The target is a DUF4286 domain-containing protein from Bacteroidota. Its site is mostly β-sheet, with a stretch of strand near the C-terminus offering backbone hydrogen bonds and hydrophobic side chains.

Target sequence: MILYNVTVNVESGVLEDWLNWMKSHHIPEIMSTGCFEEYKILRLINEDPEAQGQTFAVQYYAKSMGLVNDYLQNHAPAIAQKHIQRYMNRCVSFRTVLEEI

Starting 90-residue minibinder: QPLDERPWRPLGLLQLTVATKDEEHDIPQVAGDTGTKVKSKNPRLQRAINRFLRKFNEYSAELASGKIGTANEYIAKLGKPAAEILAAMQ

This is the structural model for those sequences.
Amino acid sequence: MILYNVTVNVESGVLEDWLNWMKSHHIPEIMSTGCFEEYKILRLINEDPEAQGQTFAVQYYAKSMGLVNDYLQNHAPAIAQKHIQRYMNRCVSFRTVLEEI
Amino acid sequence: QPLDERPWRPLGLLQLTVATKDEEHDIPQVAGDTGTKVKSKNPRLQRAINRFLRKFNEYSAELASGKIGTANEYIAKLGKPAAEILAAMQ
Repeated sequence: MILYNVTVNVESGVLEDWLNWMKSHHIPEIMSTGCFEEYKILRLINEDPEAQGQTFAVQYYAKSMGLVNDYLQNHAPAIAQKHIQRYMNRCVSFRTVLEEI
Repeated sequence: QPLDERPWRPLGLLQLTVATKDEEHDIPQVAGDTGTKVKSKNPRLQRAINRFLRKFNEYSAELASGKIGTANEYIAKLGKPAAEILAAMQ
């Protein structure tokens, strides 16, 4: 099993819009590619009172690295651009990959 | 076992995306290599990105060695340096 993890720091001013868009449009679009078996969205509980936003982990589970590579080559450029365009200056995201031991 | 409780090995950073009006950074990384220099017109942003890349390597090694016990702990520890990037964009 491969964990494709997308961590997003979201500015507080767009948080509600971002959550709605993620649940109603972005996550469904990613899942519709057939590359992933399931997803989770987690909010990171943060002790830092100075944080100017909130952090979420959107976790996609794939059966193989080949499926993740298919997503990255054939789907991610168009799908990720939609998030970048919508939330420019409002979000930082990073994408990491983990393999089940 | 629940998926988030299973043992996980980090394979690498696929991308760090930082997008502002004046610049966009999409920083791909081959697993374990953070030698990529990032240049930004904003020195605070450049420092925050470079700190994130160093912390990414540090925490990836700690997950691989078992010093960090779970994938969710690893992901959570990377949240703070990523939040510092967002603060530097402001």

The binder's first two strands run along target residues 89 to 101, while its helices cover target V92, F94, T96 and L98. All complexes described here are computed models, and all binding outcomes are predictions rather than measurements.

## Positions 19 and 52

Swapping A to N at position 19 and F to V at position 52 weakens predicted binding. Binder N19 keeps the backbone hydrogen bond to target N89 and adds contact with target I84. In the first helix, however, valine no longer reaches target F94, so lost aromatic packing is a plausible cause.

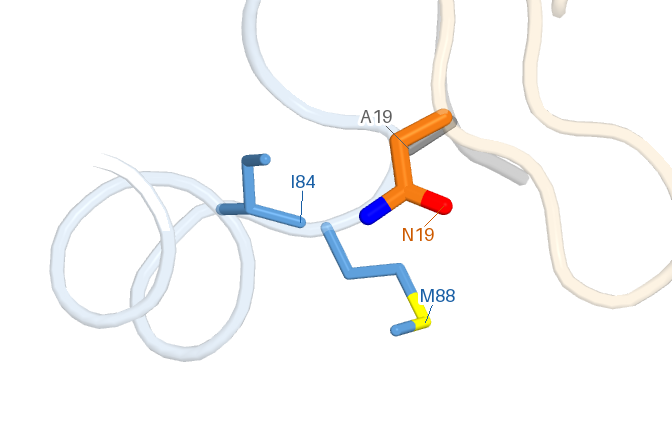
A to N at position 19 near target I84 and M88, with the old side chain gray, the new one orange and target residues blue. Dashes in these pictures mark polar contacts in a single prediction; the text follows the consensus of the predictions, so the two can differ.

## Positions 6 and 71

With R to T at position 6 and A to L at position 71, predicted binding is essentially unchanged. The binder loses salt bridges to target E100 and K40, while the new leucine settles against target L3 and L98. These effects may cancel, or each may be small. The starting design stays.

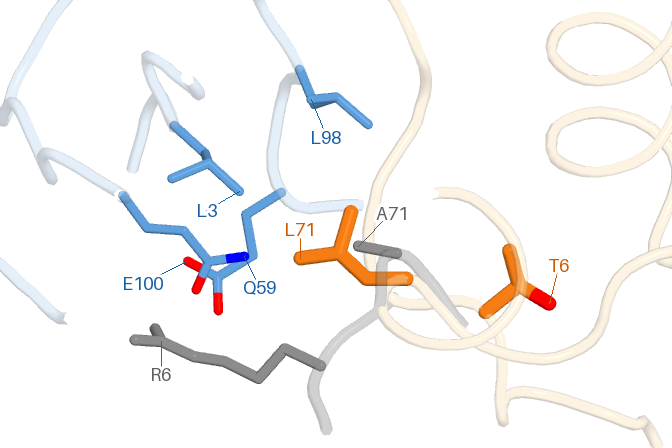
A to L at position 71 and R to T at position 6, with target L3, Q59, L98 and E100.

## Positions 14, 19 and 76

This mutant combines L to V at position 14, A to I at position 19 and A to P at position 76, and predicted binding is much weaker. The shorter valine loses target Y4 and V97, though it meets L72. Isoleucine gains target I84 and M88, and proline gains target L44, but proline lacks an amide hydrogen and may destabilize the second helix.

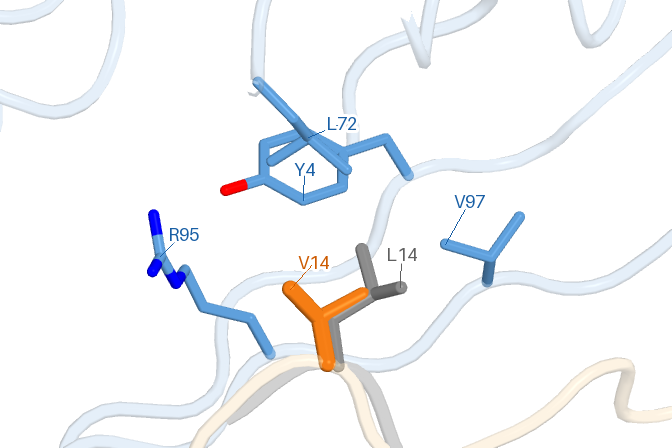
L to V at position 14, with target Y4, L72, R95 and V97.

## Positions 8 and 86

Swapping W to Y at position 8 and L to F at position 86 makes predicted binding much stronger. Tyrosine, in the first strand, keeps target L3 and L98 to E100 but releases M1, I2 and Y61. Phenylalanine, in the second helix, retains target C91, V92 and E11 and trades N9 for Q52, G53 and R90. Its flat ring may fill this patch better, though neither swap is tested alone. This becomes the best design so far, and both swaps carry forward.

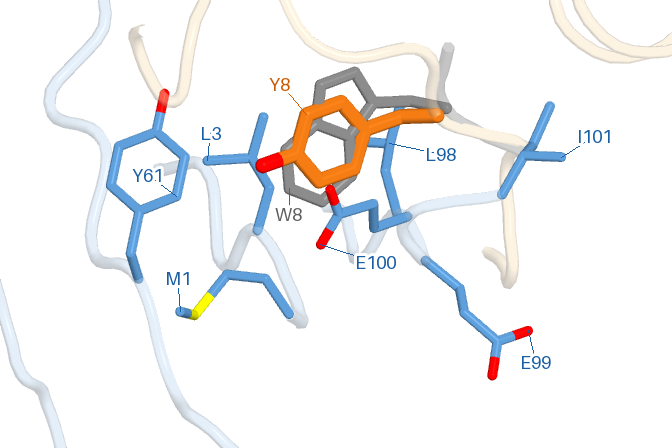
W to Y at position 8, with target M1, L3, Y61 and L98 to I101.

## Positions 10 and 89

After P to F at position 10 and M to S at position 89, predicted binding is far weaker. The new ring reaches target T96, but serine only grazes target N89, where methionine rested. Binder L3 also leaves the target, perhaps because proline helped to orient the N-terminal segment.

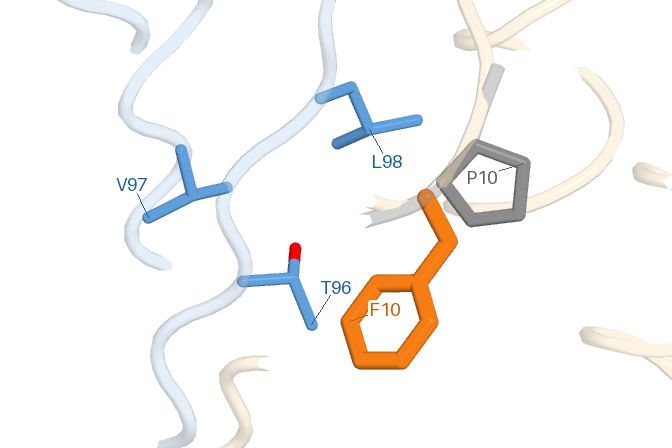
P to F at position 10, with target T96, V97 and L98.

## Positions 26, 76 and 78

Together, D to N at position 26, A to V at position 76 and L to D at position 78 greatly weaken predicted binding. Valine gains target L44, but position 78 loses target F94, and the binder shifts, breaking its hydrogen bond to target Q59. The likeliest cause is a carboxylate replacing a leucine that lay against an aromatic ring.

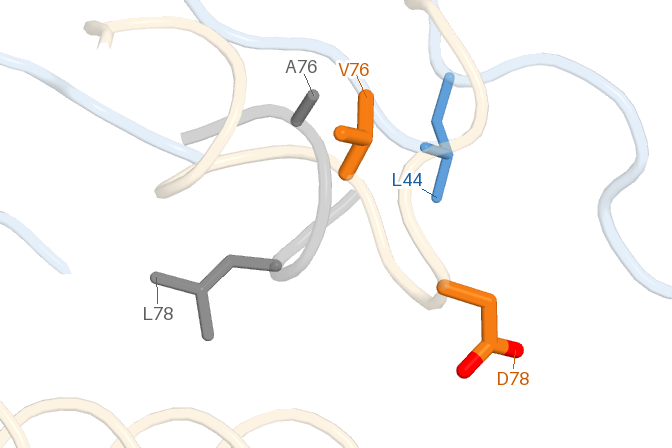
L to D at position 78 and A to V at position 76, with target L44 and the old binder laid onto the new pose.

## Positions 9, 13 and 85

The swaps are R to A at position 9, L to A at position 13 and I to A at position 85. Predicted binding is much weaker. Binder A9 and A13 make backbone hydrogen bonds, but the trimmed side chains give up their packing on target E99, I101, F94 and V92. Strand pairing apparently cannot replace that coverage.

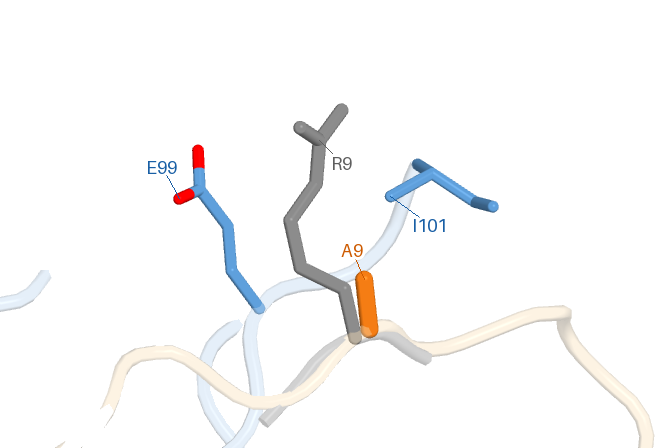
R to A at position 9, with target E99 and I101.

## Positions 6, 19 and 56

Combining R to E at position 6, A to L at position 19 and F to I at position 56 sharply weakens predicted binding. The salt bridge to target E100 becomes a meeting of like charges, and isoleucine only brushes target T96, which phenylalanine covered. Either could contribute, although leucine adds contact with target I84 and M88.

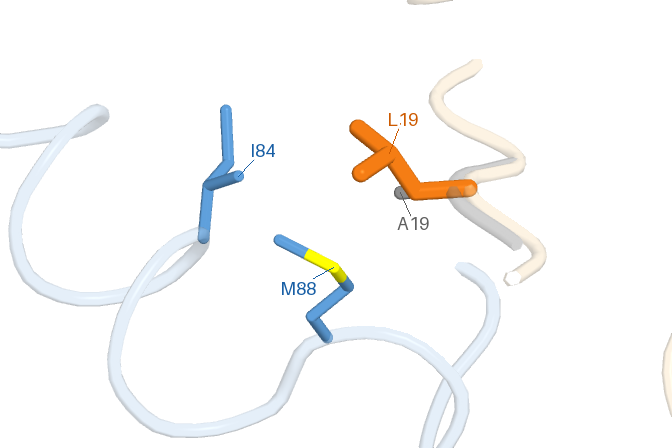
A to L at position 19, with target I84 and M88.

## Positions 16 and 52

With L to S at position 16 and F to Y at position 52, predicted binding is far weaker. The mutant cannot be placed reliably on the target, so its contacts are unknown. Both original residues lay against target F94, and hydroxyl groups may suit that nonpolar cluster poorly.

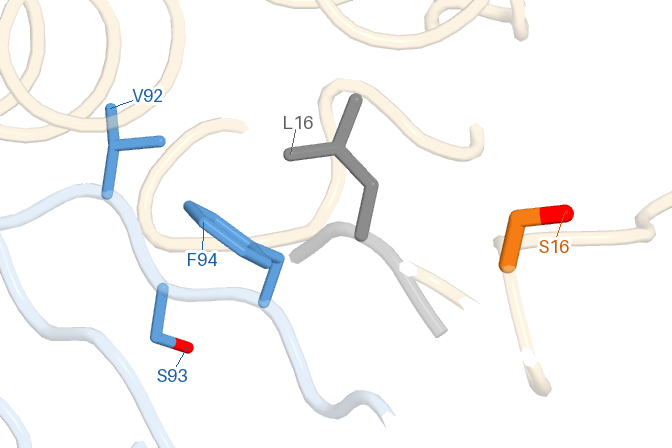
L to S at position 16, laid onto the earlier design's pose, with target V92, S93 and F94.

## Positions 9, 11 and 86

A mutant carrying R to M at position 9, L to V at position 11 and F to S at position 86 has weaker predicted binding. The first two keep their backbone hydrogen bonds, though methionine no longer packs against target E99. Serine hydrogen-bonds to target N9, which probably does not repay the loss of the ring's broad contact.

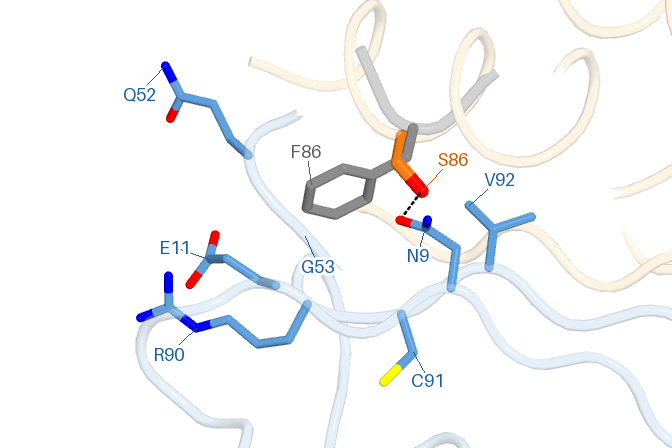
F to S at position 86, with target N9, E11, Q52, G53 and R90 to V92.

## Positions 12 and 52

Swapping G to I at position 12 and F to A at position 52 weakens predicted binding. Isoleucine keeps the backbone bond to target V97 and adds no packing. Alanine scarcely reaches target F94, and binder L13 loses it too, again suggesting that this ring needs cover.

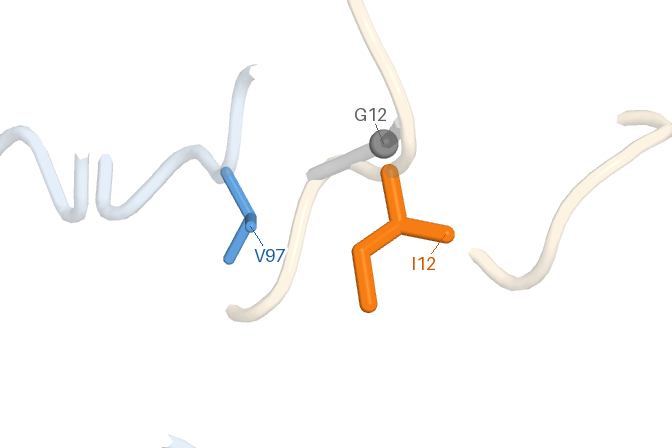
G to I at position 12, with target V97.

## Positions 9 and 14

After R to F at position 9 and L to D at position 14, predicted binding is weaker. Phenylalanine retains only the backbone bond to target E99. Aspartate forms a salt bridge with target R95 but abandons Y4 and V97, so the new charge pair seems not to offset the lost packing.

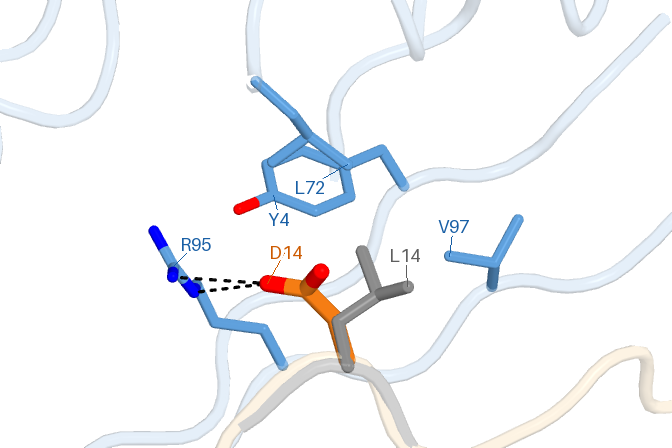
L to D at position 14, with target Y4, L72, R95 and V97.

## Positions 8 and 13

The swaps Y to H at position 8 and L to T at position 13 leave predicted binding about the same. Histidine makes no lasting contact and threonine loses target F94. Meanwhile binder L14 picks up that ring, and binder D26 pairs with target R95, which may compensate. Neither swap is kept.

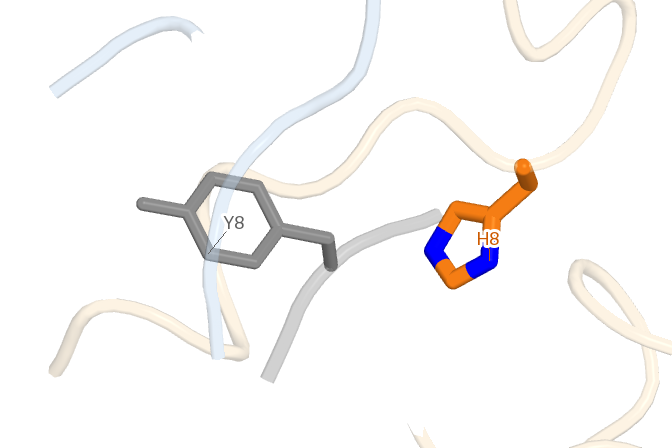
Y to H at position 8, with the old binder laid onto the new pose and no target residue near enough to draw.

## Positions 3, 9 and 14

This mutant has L to A at position 3, R to E at position 9 and L to A at position 14, and its predicted binding is weaker. Position 3 lets go of target M1, E38 and Y61, and position 14 loses its packing and its backbone bond to target R95. Glutamate sits beside target E99, where repulsion may add to the cost.

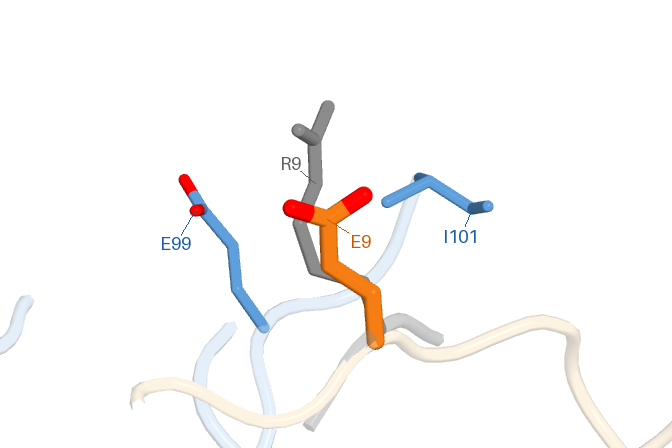
R to E at position 9, with target E99 and I101.

## Positions 4, 9 and 35

With D to S at position 4, R to K at position 9 and G to D at position 35, predicted binding is much stronger. Serine still touches target K40, without the salt bridge, and binder D35 sits in a loop with no stable target contact. Lysine keeps arginine's contacts and restores a salt bridge to target E99 that arginine made in the starting design.

Nearby, binder L14 replaces L13 against target F94, and binder L13 hydrogen-bonds to target T96. The charge pair or this adjustment may explain the gain, but no swap is isolated. All three carry forward in the new best design so far.

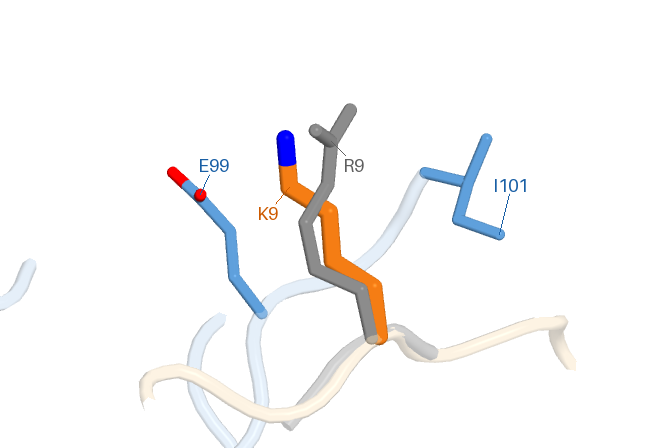
R to K at position 9, with target E99 and I101.

## Positions 26 and 74

Swapping D to L at position 26 and Y to F at position 74 gives weaker predicted binding. Leucine only skims target I84, and either ring rests on target L98, so the direct contacts explain little. The binder's second strand does lose hydrogen bonds to target T96 and R95, suggesting an indirect effect.

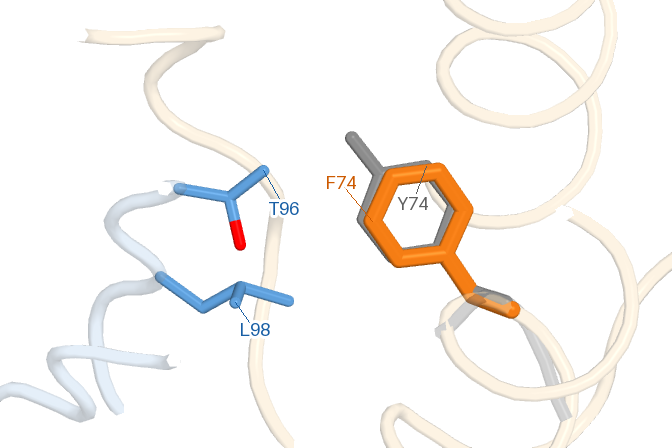
Y to F at position 74, with target T96 and L98.

## Positions 3, 6 and 86

Together, L to M at position 3, R to N at position 6 and F to W at position 86 make predicted binding far weaker. Both loop residues disengage, removing the salt bridge to target E100. Tryptophan gains target N9 but loses G53 and R90, so the larger ring may fit less well.

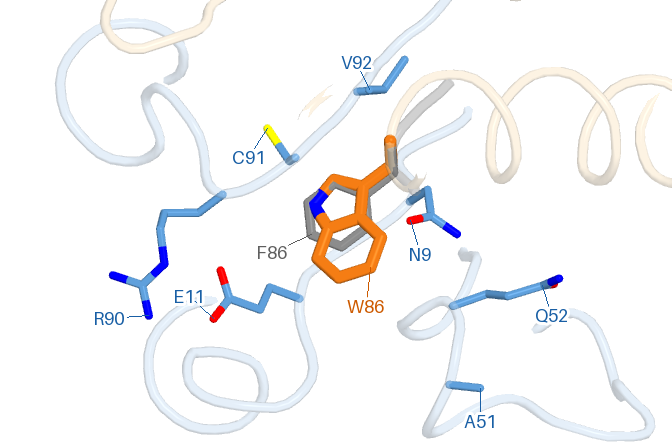
F to W at position 86, with target N9, E11, A51, Q52 and R90 to V92.

## What the target favors

The best design overall carries D to S at position 4, W to Y at position 8, R to K at position 9, G to D at position 35 and L to F at position 86. Its interface is modeled with confidence, and its predicted binding is much stronger than the starting design's.

Final sequence: QPLSERPYKPLGLLQLTVATKDEEHDIPQVAGDTDTKVKSKNPRLQRAINRFLRKFNEYSAELASGKIGTANEYIAKLGKPAAEIFAAMQ

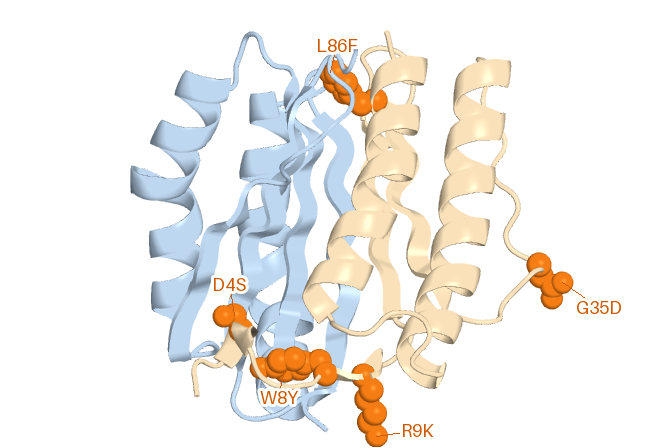
The whole final complex, with the target pale blue, the binder pale orange and side chains that differ from the start as orange spheres.

The predictions favor a binder whose residues 7 to 19 pair with the backbone of the target's C-terminal stretch, while hydrophobic side chains surround target F94 and V92. Binder L14, F52, L78, A82 and I85 supply that cover. Phenylalanine is the preferred residue tried at position 86, and lysine at position 9, opposite target E99. Because swaps always come in groups, these preferences are inferences.

The predictions disfavor mutants that shrink or add polarity to binder positions 14, 16, 52, 78 or 85, or that place acids opposite target E99 and E100. Larger residues at positions 19 and 76 add contacts yet appear only in mutants with weaker predicted binding. Positions 6 and 8 can lose their contacts without a net penalty when others are gained, so the firmer priority appears to be keeping the hydrophobic cover around the paired strand.